# Fitting a nanobody to a bacterial MmcQ/YjbR protein

This site on a bacterial MmcQ/YjbR family DNA-binding protein poses a problem of mixed chemistry. Tryptophans, methionines and glycines lie beside lysines, arginines and histidines, so a binder has to cover nonpolar surface while leaving the polar groups with partners or access to water.

Target sequence: MTADEFRNLALELPGAEERSHMDHPDFRVGGKIFATLGPGEEWGMVKLTPDQQATFVEAEPEAFEPVKGGWGLKGATRVNLDTAREPGVVRALDAAWRNTAPKSLIQKYDRR

Starting nanobody: EVQLVESGGGLVQAGGSLRLSCVASGITVEDYWLAWYRQPPGNERDWVATIDEEGTYYADSVKGRFTVSRDNAKNTLYLQMNSLEPEDTATYYCWDFFNEIWGQGTLVTVSS

Computed backbone of the complex, before any changes:
Amino acid sequence: MTADEFRNLALELPGAEERSHMDHPDFRVGGKIFATLGPGEEWGMVKLTPDQQATFVEAEPEAFEPVKGGWGLKGATRVNLDTAREPGVVRALDAAWRNTAPKSLIQKYDRR
Amino acid sequence: EVQLVESGGGLVQAGGSLRLSCVASGITVEDYWLAWYRQPPGNERDWVATIDEEGTYYADSVKGRFTVSRDNAKNTLYLQMNSLEPEDTATYYCWDFFNEIWGQGTLVTVSS
């Protein structure tokens, strides 16, 4: 998928806002980051739990891998956009958003 | 352009303390995912410490001895190193996760 497709999927989530510093967009809900895009438009990042990360990496190891630098130990997961498929990315973004969004916002979304 | 410049390295006796600085330009350290790595002589770069909007994280080998912090007014990341051991001898690097940019490094030598 493209970086624009990833961006659009992230921004479809309730309360999601895009911010950027220089060449680096991030996606926030309640002021906290749940996803980002990397430079060069070849990868994204989703803030998963370690258990969620293991599930996504096992299911699609060519699309999802732990981030380096200690963040991966907390569950931060790199998304290779060249190999990632939309259904997996949608689920990963939904999980990251649920990990980060205020409870009241999640409850509203689930009652739709 | 994003630049990271490390300083504060030098020769220190075992048991001593040293504080490294990483001055950033082109980014705001408050909003960024930043890390310290080190490269011992003849070895690969190893992760040392990480800071993001949620907190700080440390490799087991330095936990309790090293503290990462930032000074937003000076746009500077710090690494406070206490109880230094000869095994801490390395070139220390600052790294920006989002832009994937390294600093030039600063050498720390711990003598017995």

Numbering runs sequentially along each chain and follows no antibody scheme. All structures here are computed, and every gain or loss in binding is a prediction rather than a measurement. Each variant is compared with the parent, the best design up to that point, and all mutations are in the nanobody.

## The face opposite the target's W71

The first variant is L34->D + F97->L. In CDR1, L34 only grazes the target's W71, while F97 in CDR3 rests against the target's W43, V67 and W71. The pair is predicted to bind worse, and no reliable bound structure emerges. A charge at a probably inward-facing position could disturb the fold, or the lost ring could matter; the two effects cannot be separated here.

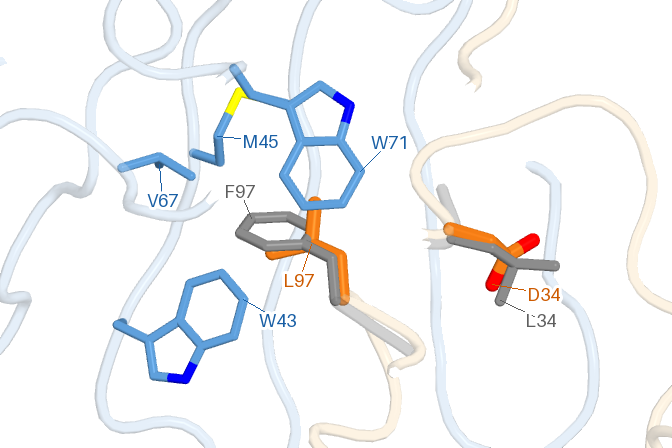
L34->D + F97->L overlaid on the parent's pose near the target's W43, M45, V67 and W71, with old side chains gray, new ones orange and target residues blue. In every panel, a dashed line is a polar contact in that particular model; the description keeps to bonds found in a majority of the models.

W33->K replaces a CDR1 tryptophan that lies against the target's M45, K47 and W71. It comes out behind in the prediction, again without a trustworthy pose. Lysine probably cannot replace the broad ring, and it would bring a positive charge close to the target's K47.

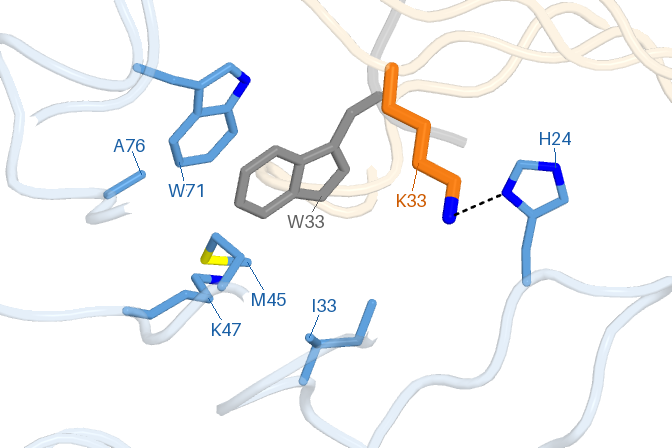
W33->K with the target's I33, M45, K47 and W71.

T50->I alters a CDR2 threonine that contacts the target's W71. This variant is predicted to bind far better and becomes the parent. Isoleucine covers the target's G70 as well as W71, and the nanobody's Y57 also reaches G70, although its Y37 loses a hydrogen bond to the backbone of the target's G69. Trading a hydroxyl for more hydrocarbon plausibly suits this spot, where glycine leaves room beside the tryptophan ring.

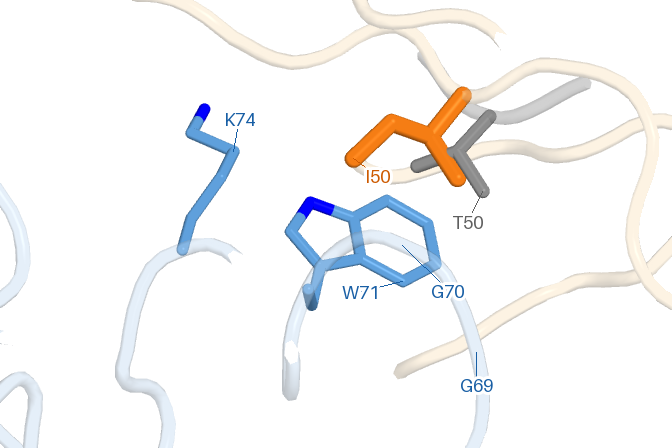
T50->I with the target's G69, G70, W71 and K74.

## CDR3 and position 50

F98->Y + N99->G changes neighboring CDR3 residues. F98 sits against the target's H21, I33 and T36, and N99 touches and hydrogen-bonds to the target's H24. Together the mutations are predicted to be harmful. Tyrosine keeps I33 and T36 and exchanges H21 for H24, while glycine merely brushes H24 and P39. The added bulk, the lost hydrogen bond or a looser loop could each contribute.

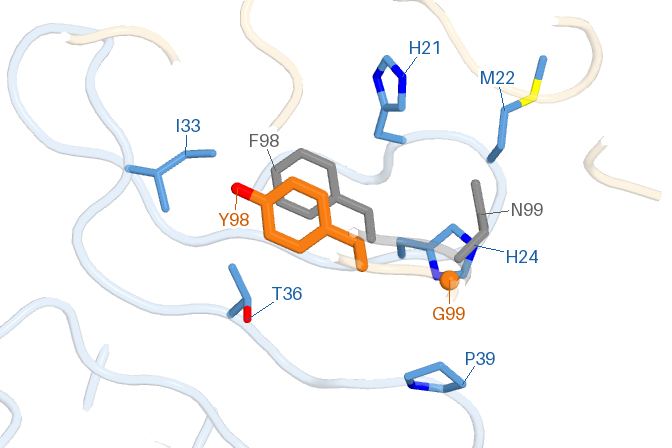
F98->Y + N99->G with the target's H21, H24, I33, T36 and P39.

F98->V removes the same ring from the target's H21, I33 and T36. The variant comes out ahead in the prediction and is carried forward. Valine contacts the target's D26, and the nanobody's D31 gains a salt bridge to the target's R19 and a backbone hydrogen bond to R28. The nanobody's E53 trades its salt bridge with the target's K47 for contact with K32, and N99 loses its bond to the target's H24. A smaller side chain may let the loops settle more favorably.

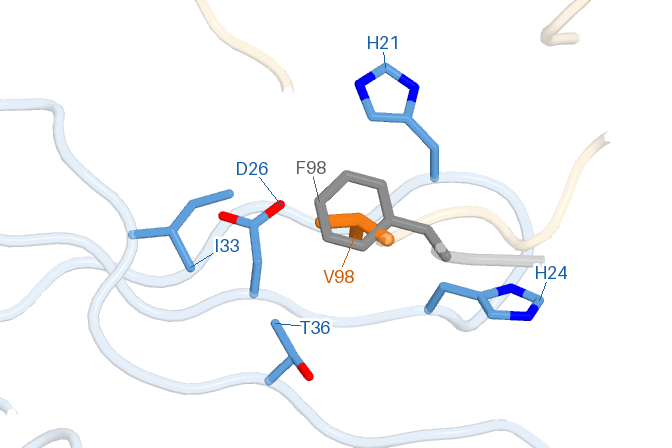
F98->V with the target's H21, H24, D26, I33 and T36.

I50->P puts proline where isoleucine covers the target's G70 and W71. It is predicted to bind worse. Proline keeps those contacts and adds the target's K74, but the nanobody's D52 loses its hydrogen bond to W71, and E53 loses one to the backbone of the target's I33. Proline's constrained backbone may displace the rest of CDR2.

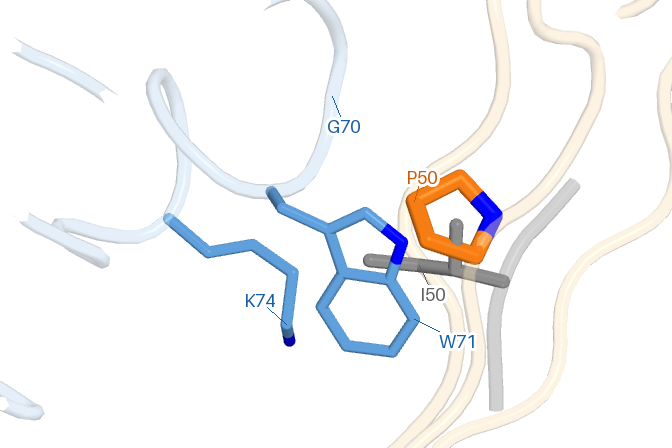
I50->P with the target's G70, W71 and K74.

N99->S shortens a residue that now only skims the target's H21 and H24. Predicted binding is essentially unchanged, and the parent stays. Serine is just as marginal against H24, suggesting that this side chain contributes little in the current pose.

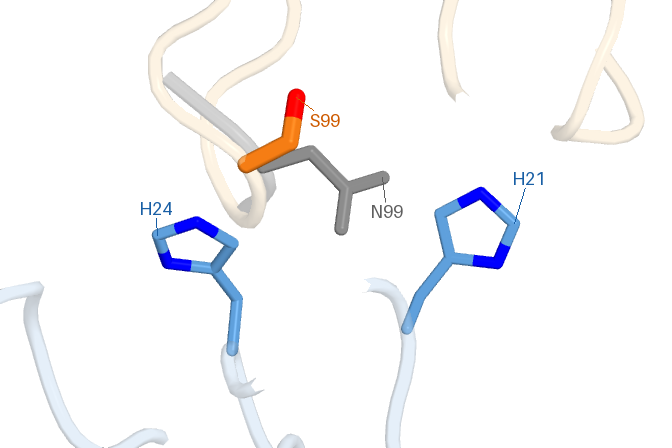
N99->S with the target's H21 and H24.

I50->T returns threonine to the position facing the target's G70 and W71, this time with V98 in the nanobody. The variant falls far behind in the prediction and has no dependable pose. This supports the inference that position 50 needs more nonpolar surface than threonine offers.

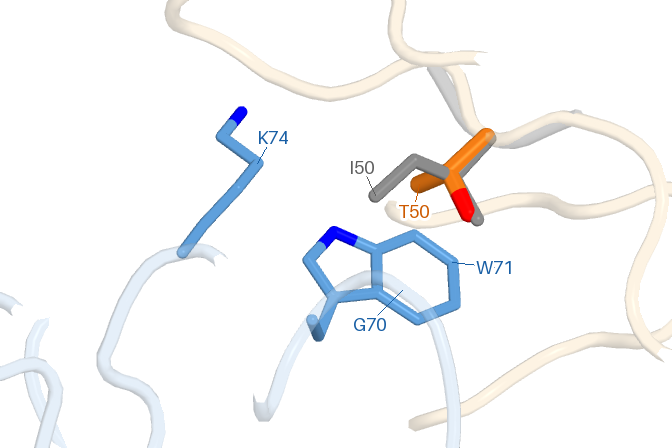
I50->T overlaid on the parent's pose, with the target's G70, W71 and K74.

I101->L changes a CDR3 residue that leans on the target's M22. The swap is predicted to be harmless, with no advantage, and is not kept. Leucine makes no consistent contact with the target, so the M22 contact from this position appears dispensable.

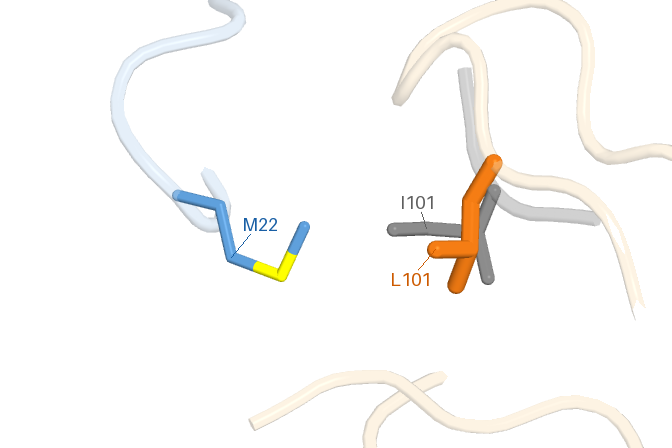
I101->L with the target's M22.

I50->L + Y57->D alters the isoleucine on the target's G70 and W71, along with a CDR2 tyrosine spread over the target's G70, L73 and K74. It comes out level in the prediction, and the parent stays. Leucine holds G70 and W71 and reaches K74, which the aspartate hardly touches. Leucine may be an adequate substitute and the tyrosine unnecessary, though opposing effects could also cancel.

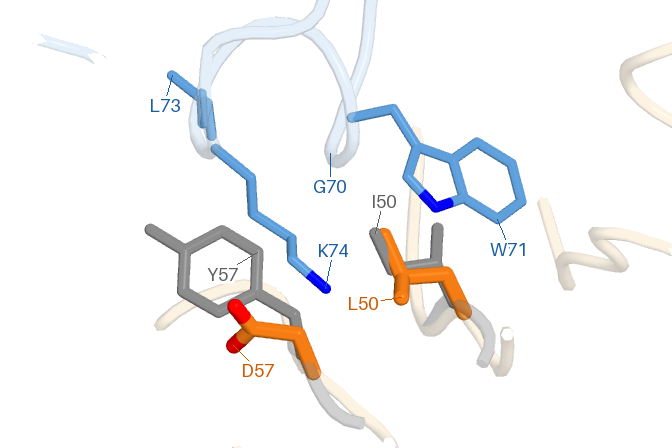
I50->L + Y57->D with the target's G70, W71, L73 and K74.

## Polar and aromatic partners of the target's W71

D52->M + V98->F changes a CDR2 aspartate that hydrogen-bonds to the target's W71 and forms a salt bridge with K74, and also the valine beside the target's D26. This variant is predicted to bind far worse and gives no credible complex. Methionine cannot reproduce the aspartate's polar interactions, but phenylalanine was already less favored at 98, so the blame may be shared.

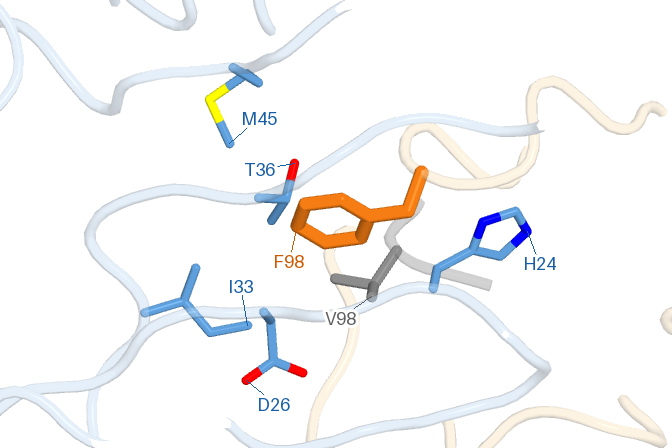
V98->F, one mutation of the pair, with the target's H24, D26, I33, T36 and M45.

D52->N swaps the aspartate bound to the target's W71 and K74 for a neutral amide of similar shape. The mutation is predicted to be very harmful. Asparagine still touches W71, but the hydrogen bond and salt bridge are gone, as is the nanobody's A35 contact with W71. The carboxylate seems to be what matters, probably because it can accept the indole NH while pairing with the lysine.

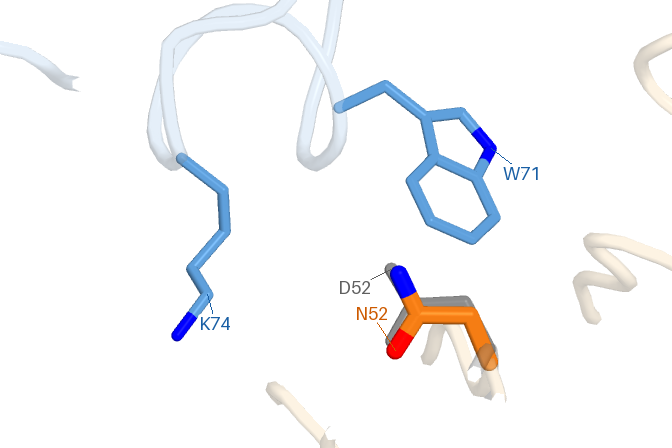
D52->N with the target's W71 and K74.

F97->L, now alone, replaces the ring that lies on the target's M45, V67 and W71. It comes out far behind in the prediction. Leucine retains V67 and W71 but misses M45, and the nanobody's D52 loses its hydrogen bond to W71. The flat ring may both fill this hydrophobic patch and hold W71 in position for that bond.

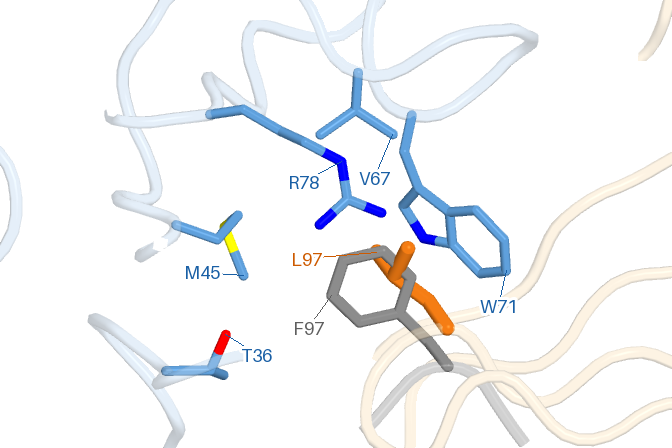
F97->L with the target's M45, V67 and W71.

Y32->H + F97->I combines a change to that phenylalanine with one to a CDR1 tyrosine that lightly touches the target's H21, D26 and R28. The pair is predicted to bind much worse. Histidine settles against H21, while isoleucine keeps only W71, and the hydrogen bond from the nanobody's D52 again disappears. The resemblance to F97->L points toward the lost ring, although the histidine's effect is not isolated.

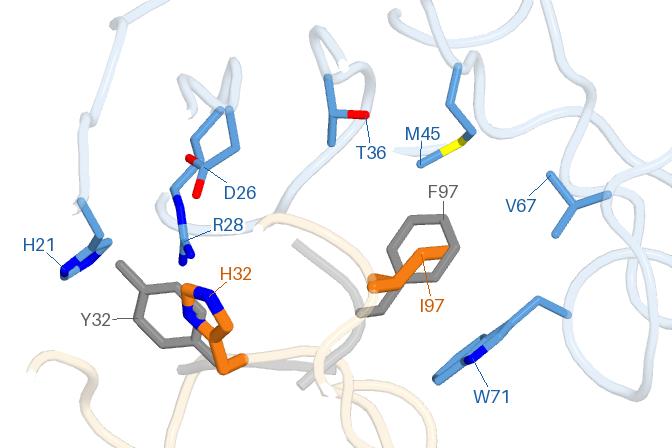
Y32->H + F97->I with the target's H21, D26, R28, M45, V67 and W71.

A35->D replaces a CDR1 alanine tucked against the target's W71. The prediction puts it far behind the parent. The new aspartate hydrogen-bonds to W71, while the nanobody's D52 stops doing so and its D31 loses the salt bridge to the target's R19. Burying a charge here probably costs more than a relocated hydrogen bond can repay.

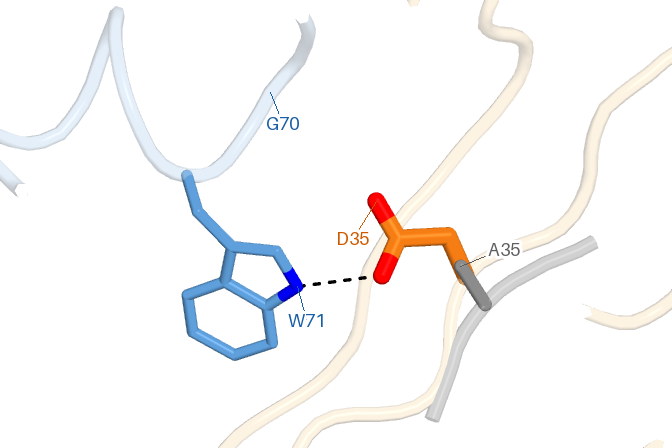
A35->D with the target's G70 and W71.

## CDR2 and the target's lysines

E54->D + Y57->G shortens a glutamate that forms a salt bridge with the target's K47 and removes the tyrosine lying over the target's G70, L73 and K74. The combination is predicted to be helpful and becomes the parent. Aspartate keeps the salt bridge, and glycine has no lasting contact with the target. The contacts do not explain the gain, and neither mutation can be credited alone.

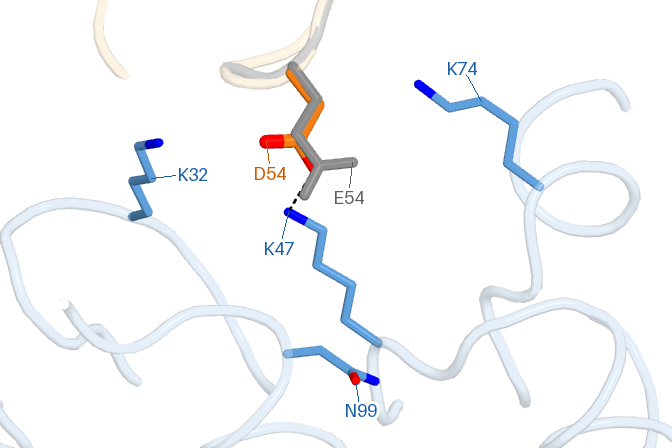
E54->D, one mutation of the pair, with the target's K32, K47 and K74.

## What this target wants

The best design overall carries T50->I + E54->D + Y57->G + F98->V. It is predicted to bind far better than the starting nanobody, and its interface is modelled with confidence.

Final nanobody: EVQLVESGGGLVQAGGSLRLSCVASGITVEDYWLAWYRQPPGNERDWVAIIDEDGTGYADSVKGRFTVSRDNAKNTLYLQMNSLEPEDTATYYCWDFVNEIWGQGTLVTVSS

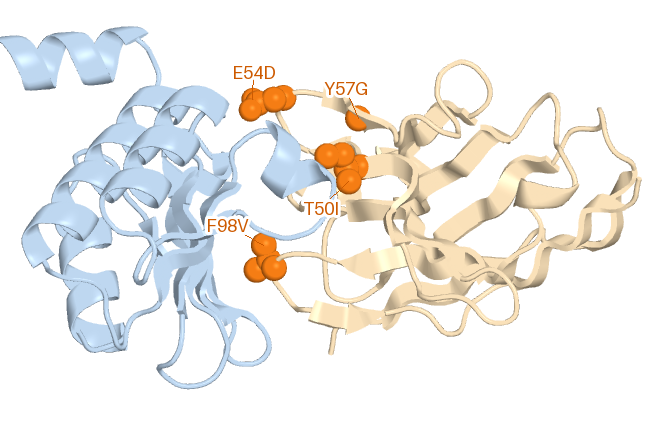
The final complex, with the target pale blue, the nanobody pale orange and side chains that differ from the start as orange spheres.

The predictions favor a close, mostly nonpolar enclosure for the target's W71. On the nanobody, that means aromatic rings at 33 and 97, a small uncharged residue at 35, and isoleucine, or possibly leucine, at 50. The nanobody's W47 and W95 also line this region but were not varied.

At the rim, the predictions favor aspartate at nanobody position 52, linking the target's W71 and K74. Acidic residues at nanobody positions 54 and 31 pair with the target's K47 and R19, though their importance is not isolated. Valine is preferred to phenylalanine at 98, while 99 and 101 tolerate conservative changes and the tyrosine at 57 appears dispensable.

The changes to avoid, by these predictions, are lysine at 33, aspartate at 35, threonine or proline at 50, loss of the charge at 52, and an aliphatic replacement for the ring at 97.